The site on this target, a DUF3164 family protein from Eubacteriales, posed a problem of mixed chemistry. Its helices presented nonpolar side chains next to positively charged arginines, so a binder had to cover an oily surface while accommodating groups that are costly to strip of water. The starting design was a helical minibinder of 66 residues.

Target sequence: MEQNETLENDDVLEFDYTGTDQAGNLAAMAENLSQEEAAAAMKAIEKVRQKRVDDAVRDFRTWFDAALLPILKGFAELVGAKLTIRQDHFHDITAVFTGRCGFDITATQKRMRMVMAVADHISVNRWSGSDEVEFSLIFGFPENEE

Starting design: MSMTKEEKKAEAIRLSKKYKAIRAAAKARPEGYTPEEKEEAADKHERIVELVFEIGEPELFKELFA

Predicted structure:
Amino acid sequence: MEQNETLENDDVLEFDYTGTDQAGNLAAMAENLSQEEAAAAMKAIEKVRQKRVDDAVRDFRTWFDAALLPILKGFAELVGAKLTIRQDHFHDITAVFTGRCGFDITATQKRMRMVMAVADHISVNRWSGSDEVEFSLIFGFPENEE
Amino acid sequence: MSMTKEEKKAEAIRLSKKYKAIRAAAKARPEGYTPEEKEEAADKHERIVELVFEIGEPELFKELFA
Repeated sequence: MEQNETLENDDVLEFDYTGTDQAGNLAAMAENLSQEEAAAAMKAIEKVRQKRVDDAVRDFRTWFDAALLPILKGFAELVGAKLTIRQDHFHDITAVFTGRCGFDITATQKRMRMVMAVADHISVNRWSGSDEVEFSLIFGFPENEE
Repeated sequence: MSMTKEEKKAEAIRLSKKYKAIRAAAKARPEGYTPEEKEEAADKHERIVELVFEIGEPELFKELFA
């Protein structure tokens, strides 16, 4: 039974702040500083990682605009297709060629085979009741591990 | 045909000049490309792309198709 366990008057029981309580306080402060240092290090690591991702996204789009977009624009003009470039929240780039009746998808695929070899996905969409055809090339962002 | 990288680059530049000339003529007309011009330009476009990928210098596309 600890000293004056009837807590109603236990408020004067232990005033030894230089003993166990002081040692416990110092250990808790040391543990908290260690946790704060670890959290700061983790935050700094995450900031560096995020900057690397942001730089990679910029480099990917810059490369696409310099290397592939000129090819795609030229071909869209030749076949009379509308070219739309989209980049989603995963940073994948989709080039969409939209054409009307007479847009030869098979001939388009044959003429673009080298660019298609670089694309991660290829799709063709035709909609009922529309004379429009979509031919899409999807270029995956390298950091998405696909 | 056994072409060196230098020969492929020179051929790509030669084709690019012809491609751009066809494109410029088409842009000067309201009706755009004739069917013959479309086929010729498309053949040149395809061959330029092939040559540059074989060289491994895709940065050339920006100038060649400018």

All structures and binding outcomes described here were computed, and none was measured in an assay. In the starting model, the binder's second helix lay across the site, with His45, Val49 and Phe53 against nonpolar target residues and Glu39, Asp43, Glu46 and Glu50 facing the target's Arg111 and Arg113. Its third helix met the target's Ala67, Pro70 and Ile71. Each substitution was made in the binder and compared with the working design, meaning the best design up to that point.

Under the substitution of alanine 42 to tyrosine, the predicted interface became neither stronger nor weaker. Alanine, in the second helix, had rested against the target's Arg111, and the ring also reached Phe75 and Leu78. However, the binder's His45 lost its packing on Ile71, and its Glu50 lost the salt bridge to Arg113, which may have cancelled the benefit.

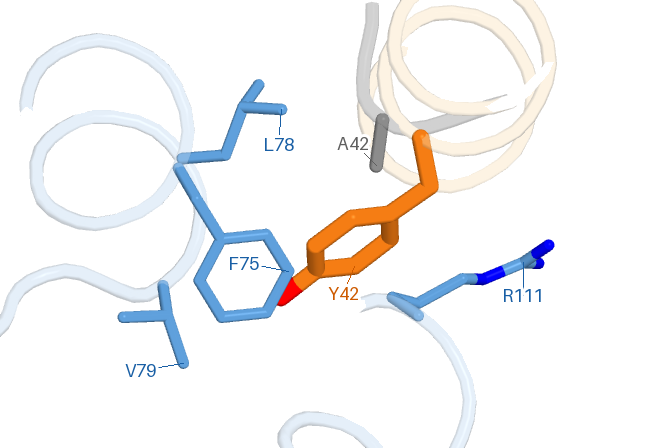
Alanine 42 to tyrosine beside the target's Phe75, Leu78 and Arg111, with the old side chain gray, the new one orange and target residues blue. Only one of the repeated predictions is pictured each time, with dashes for its possible hydrogen bonds; some don't hold up in repeat predictions, and the text doesn't count them.

Glutamate 46 to aspartate was judged a large loss for predicted binding. The glutamate, in the second helix, had formed salt bridges with the target's Arg111 and Arg113, whereas the variant had no reliable placement on the target. Aspartate keeps the charge but is one methylene shorter, suggesting that reach mattered.

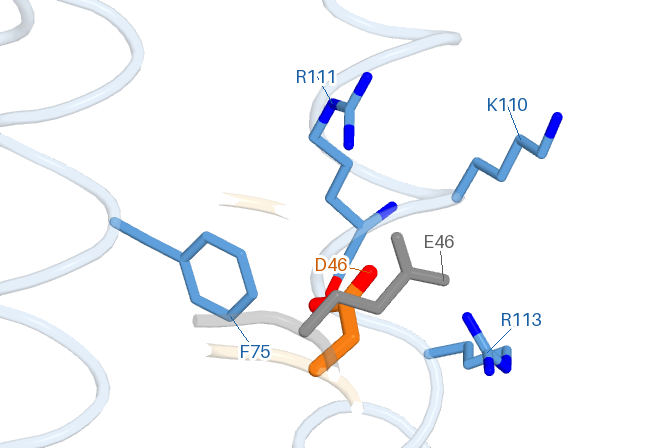
Glutamate 46 to aspartate, with the target's Phe75, Arg111 and Arg113.

With tyrosine 33 to glutamate, computed binding came out far weaker than for the working design. This loop tyrosine had lain against the target's Leu78, and without it the model settled on no dependable complex. A carboxylate is a poor cover for leucine and might also have been repelled by the target's neighboring Glu77.

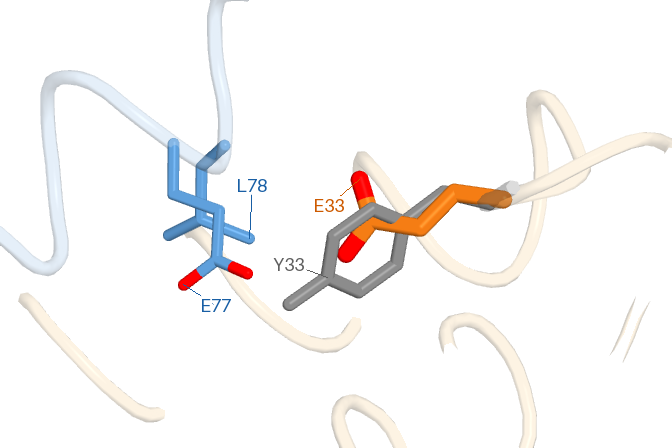
Tyrosine 33 to glutamate, laid onto the earlier design's pose, with the target's Glu77 and Leu78.

Upon substitution of tyrosine 33 to asparagine, the complex was predicted to form much less readily. The binding geometry again became uncertain. Because asparagine is neutral, charge repulsion could not account for both results, and loss of the broad ring against the target's Leu78 was the likelier common cause.

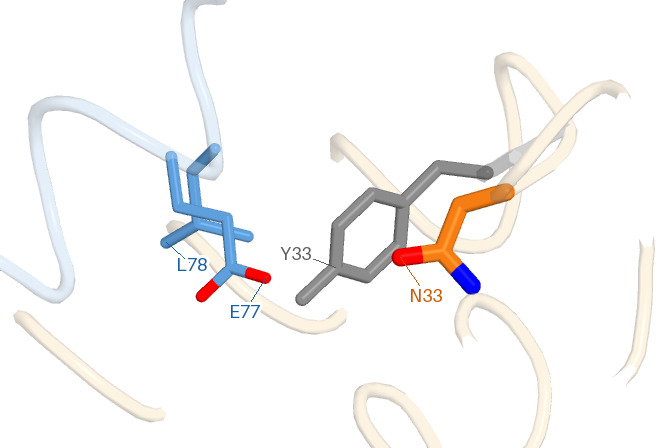
Tyrosine 33 to asparagine, superposed on the earlier design's pose, near the target's Glu77 and Leu78.

Under glutamate 46 to phenylalanine, the modelled interface became far weaker. No credible arrangement emerged once the salt bridges to the target's Arg111 and Arg113 were removed. Aromatic rings can stack on arginine, but this result and that for aspartate implied that the position needed both charge and length.

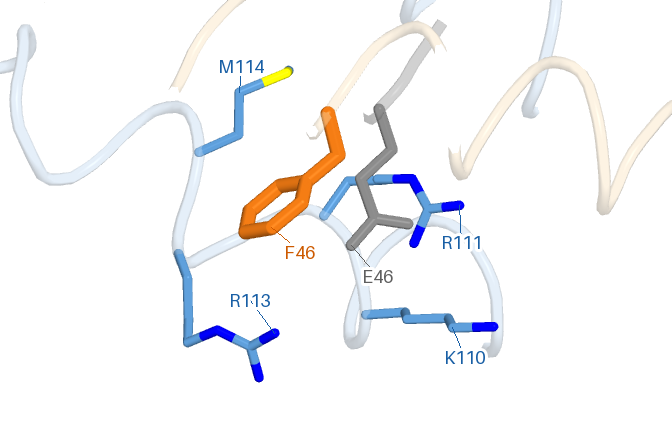
Glutamate 46 to phenylalanine, with the target's Arg111, Arg113 and Met114.

Tyrosine 19 to alanine counted as a large predicted loss for binding. This first-helix residue had only grazed the target's Gly74 and Leu78, yet the variant could not be placed with any certainty. Such slight contacts did not explain the result, although the ring may have supported the binder's own fold.

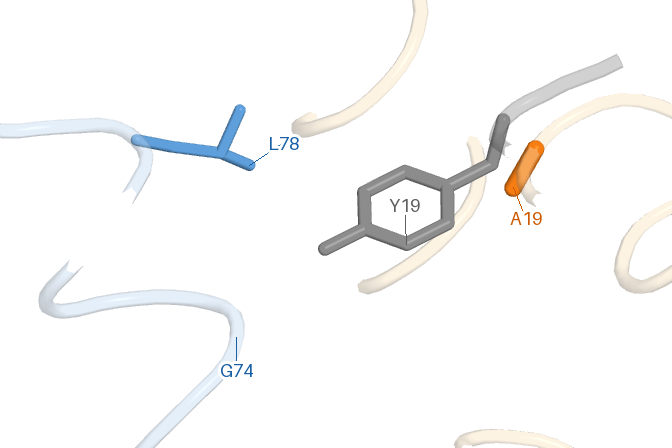
Tyrosine 19 to alanine, with the target's Gly74 and Leu78.

With tyrosine 33 to leucine, expected binding fell far below that of the working design. Leucine could in principle have offered the target's Leu78 a nonpolar partner, but no trustworthy complex resulted. Hydrophobicity alone therefore seemed insufficient, and all the replacements here pointed to the size or shape of tyrosine.

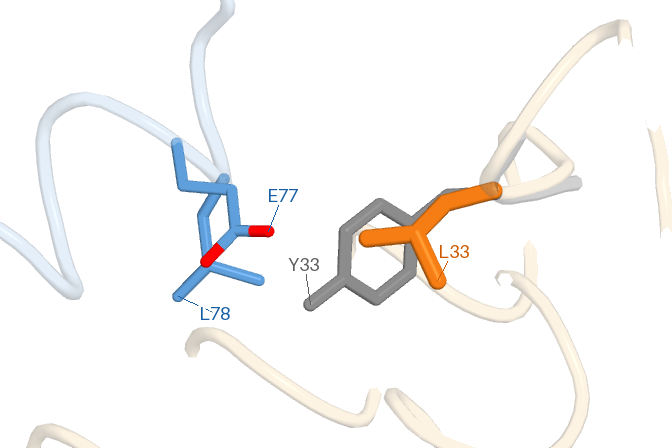
Tyrosine 33 to leucine, overlaid on the earlier design's pose, beside the target's Glu77 and Leu78.

Upon substitution of lysine 38 to arginine, the complex was predicted to form more readily. Lysine, in the second helix, had only brushed the target's Leu78, whereas arginine packed against it and hydrogen-bonded to its backbone. The longer, flat-ended side chain probably reached a carbonyl that lysine had missed. This variant became the working design.

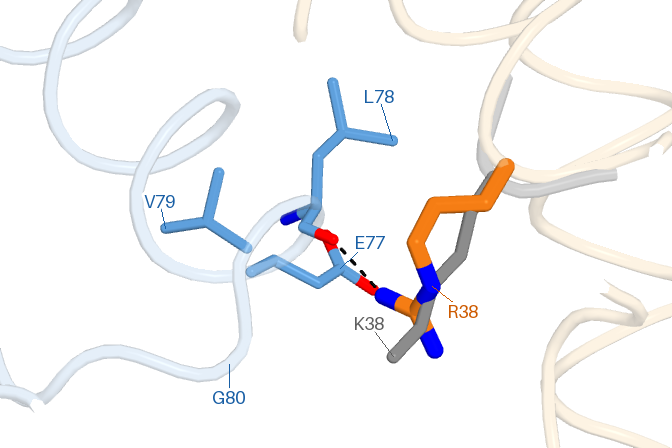
Lysine 38 to arginine, with the target's Glu77, Leu78 and Val79.

Under lysine 62 to alanine, the computed interface was about as strong as before. Both side chains made only glancing contact from the third helix with the target's Ala66 and Pro70, so the lysine apparently contributed little. The binder's Arg38 stopped packing on Leu78, without evident cost. Lysine was retained.

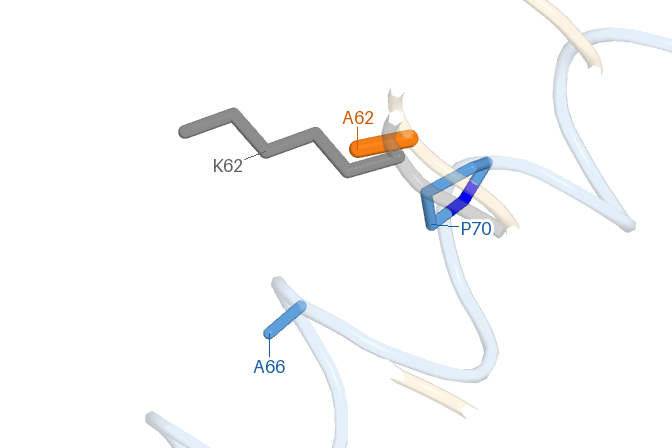
Lysine 62 to alanine, with the target's Ala66 and Pro70.

Phenylalanine 61 to histidine represented a gain for predicted binding. The phenylalanine, in the third helix, had packed against the target's Ala67, Pro70 and Ile71. Histidine kept the Ile71 contact and hydrogen-bonded to the backbone of Ala67, while the binder's Lys62 gained packing and a main-chain hydrogen bond with the target's Ala66. A smaller, polar ring may have let this helix seat more closely. The substitution was carried forward alongside Arg38.

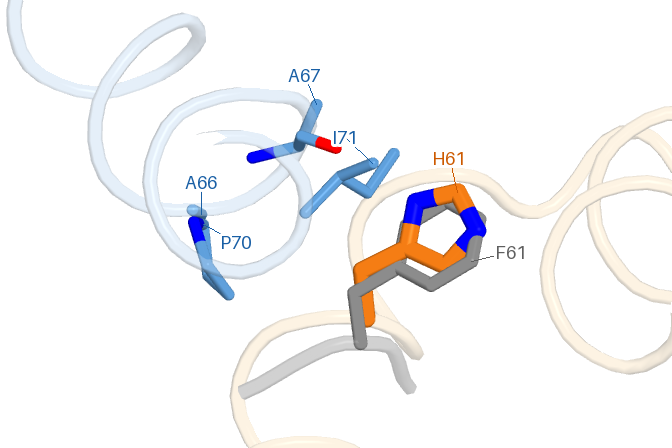
Phenylalanine 61 to histidine, with the target's Ala66, Ala67, Pro70 and Ile71.

With alanine 42 to leucine, modelled binding came out stronger than for the working design. Leucine extended alanine's contact with the target's Arg111 to Phe75 and Leu78, and a backbone hydrogen bond with Arg111 appeared. The binder's Ala41 now packed on Leu78, while its His45 ceased to. Tyrosine had reached the same target residues in an earlier background, so leucine perhaps filled the space with less disturbance. It joined Arg38 and His61 in the working design.

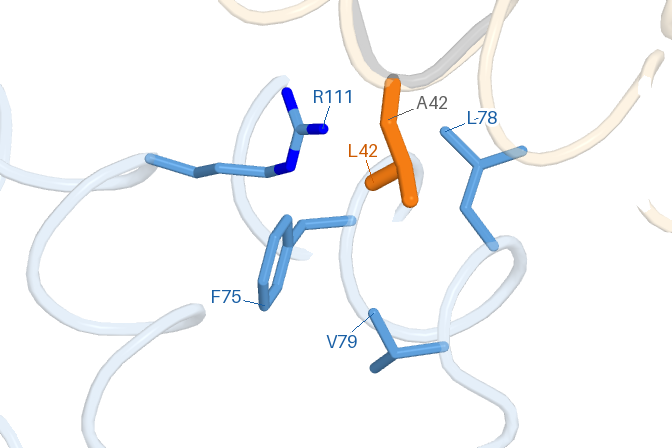
Alanine 42 to leucine, with the target's Phe75, Leu78 and Arg111.

Upon substitution of alanine 10 to lysine, the complex was expected to form about as readily. Neither residue at this first-helix position made lasting contact with the target, so the added charge presumably had no partner there. Alanine was kept.

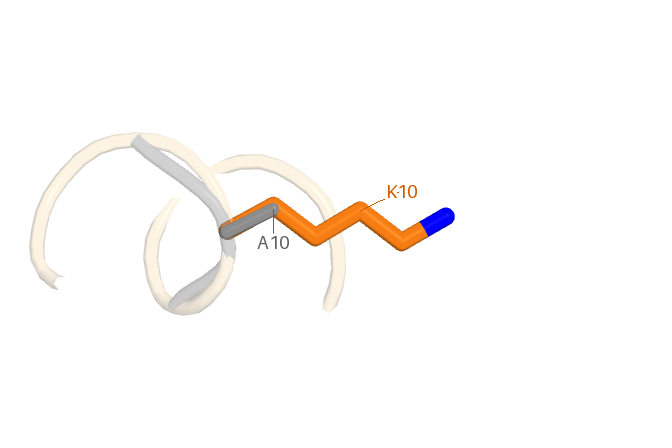
Alanine 10 to lysine, with no target residue near enough to be drawn.

Under isoleucine 22 to methionine, the predicted interface grew neither stronger nor weaker. This first-helix position stayed off the target in both models. The binder's Tyr19 and His45 gained packing on the target's Leu78 while its Arg38 lost it, an apparently even exchange that was not adopted.

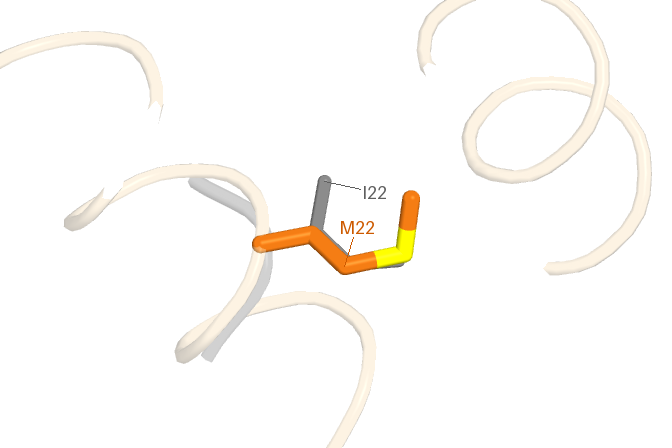
Isoleucine 22 to methionine, shown without target residues because none lay close by.

Alanine 25 to glutamate was essentially neutral for computed binding. Like the alanine, the glutamate found no persistent target partner from its place in the first helix, and the working design stood.

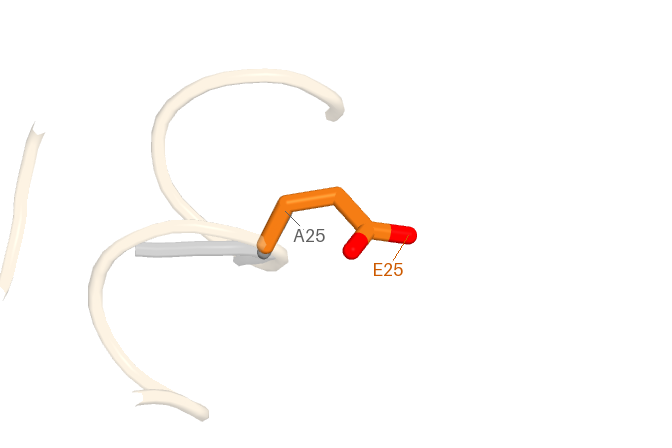
Alanine 25 to glutamate, too far from the target for any of its residues to appear.

With glutamate 39 to tyrosine, predicted binding came out about equal to that of the working design. A salt bridge from the second helix to the target's Arg111 gave way to a marginal touch. It was perhaps dispensable because the binder's Asp43 and Glu46 also paired with that arginine. Glutamate remained in place.

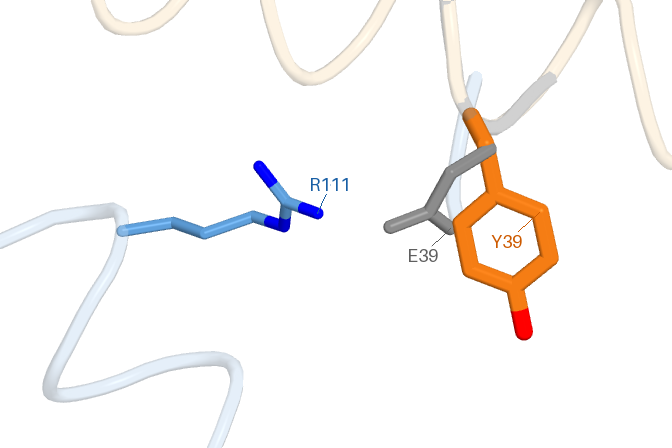
Glutamate 39 to tyrosine, with the target's Arg111.

Upon substitution of valine 49 to arginine, the complex was predicted to form far less readily. Valine had sat in the second helix against the target's Ile71 and Met114, and the variant had no well-defined binding mode. A long, charged side chain was probably difficult to bury in this nonpolar spot.

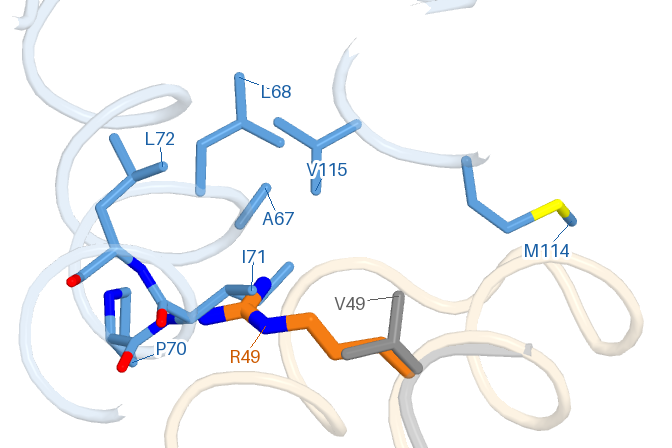
Valine 49 to arginine, laid onto the earlier design's pose, with the target's Leu68, Ile71, Met114 and Val115.

Under valine 49 to phenylalanine, the modelled interface became much weaker. The ring kept the target's Ile71 and Met114 and added Leu68 and Val115, and the binder's His45, Glu50 and His61 also gained contacts. Against this, its Glu46 lost packing on Arg111 and its Lys62 lost the main-chain bond to Ala66. The contacts did not readily explain so large a drop, but together with arginine the result suggested limited room.

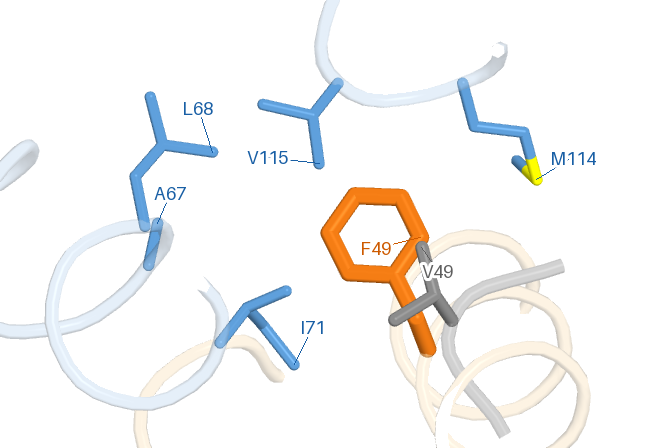
Valine 49 to phenylalanine, with the target's Leu68, Ile71, Met114 and Val115.

Phenylalanine 53 to isoleucine amounted to a predicted loss for binding. The second-helix ring had spanned the target's Met114 and Val118, whereas isoleucine reached only Met114. New packing of the binder's Glu50 on Met114 apparently did not make up for the shorter reach.

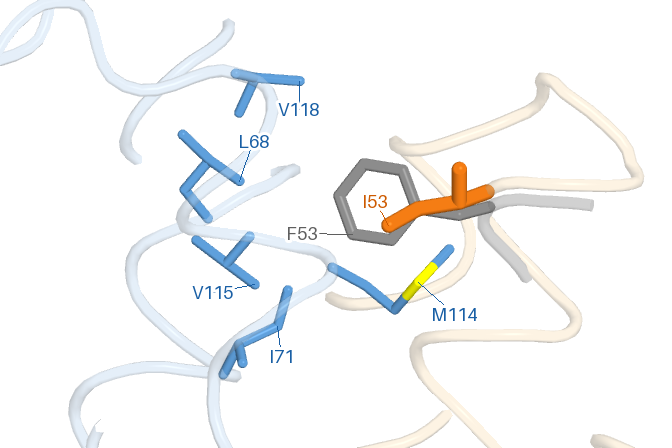
Phenylalanine 53 to isoleucine, with the target's Ile71, Met114 and Val118.

With alanine 41 to phenylalanine, computed binding came out far weaker than for the working design. Alanine had fitted against the target's Leu78 from the second helix, and the variant yielded no convincing complex. The ring probably crowded a space suited to a methyl group.

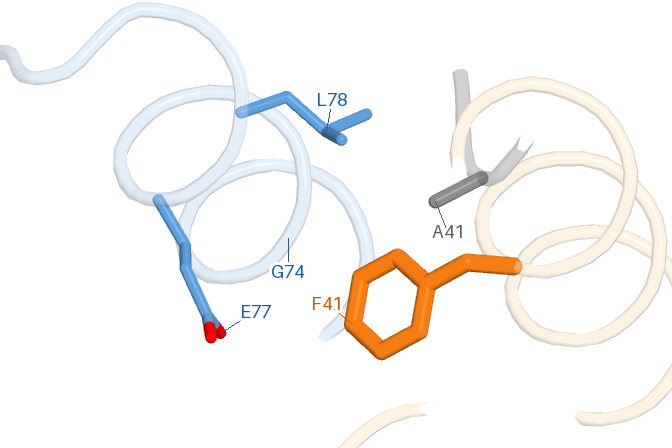
Alanine 41 to phenylalanine, with the target's Gly74, Glu77 and Leu78.

The best design overall thus combined lysine 38 to arginine, phenylalanine 61 to histidine and alanine 42 to leucine. It was predicted to bind far better than the starting design, through an interface modelled with confidence.

Final design: MSMTKEEKKAEAIRLSKKYKAIRAAAKARPEGYTPEEREEALDKHERIVELVFEIGEPELHKELFA

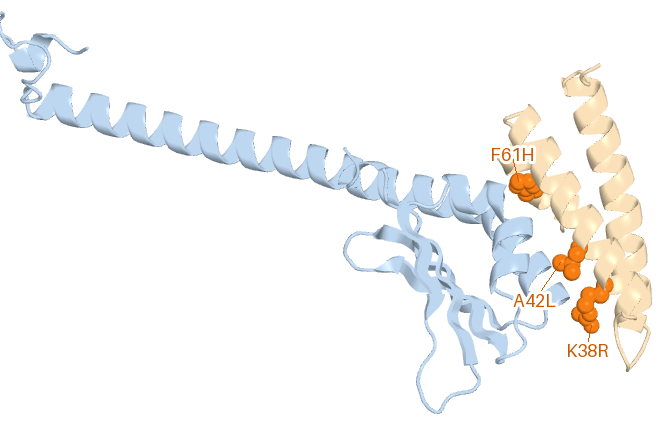
The whole final complex, with the target pale blue, the binder pale orange and the side chains that differ from the start as orange spheres.

The predictions favored a binder that surrounded the target's Leu78 with closely fitted side chains: tyrosine at 33, alanine at 41 and leucine at 42. Over the target's Ile71, Met114 and Val118, they favored a compact valine at 49 and a broad phenylalanine at 53. Hydrogen bonds to the target's backbone, from arginine at 38 and histidine at 61, accompanied predicted gains. The binder's His45 and Phe65 also lay in the interface but were never varied. Opposite the target's arginines, a full-length glutamate at 46 was preferred, while the charge at 39 was expendable.

The substitutions tried at binder positions 10, 22, 25 and 62 made little predicted difference. The models argued against replacing Tyr33, truncating Tyr19, shortening or neutralizing Glu46, shrinking Phe53, and placing bulky side chains at 41 or 49.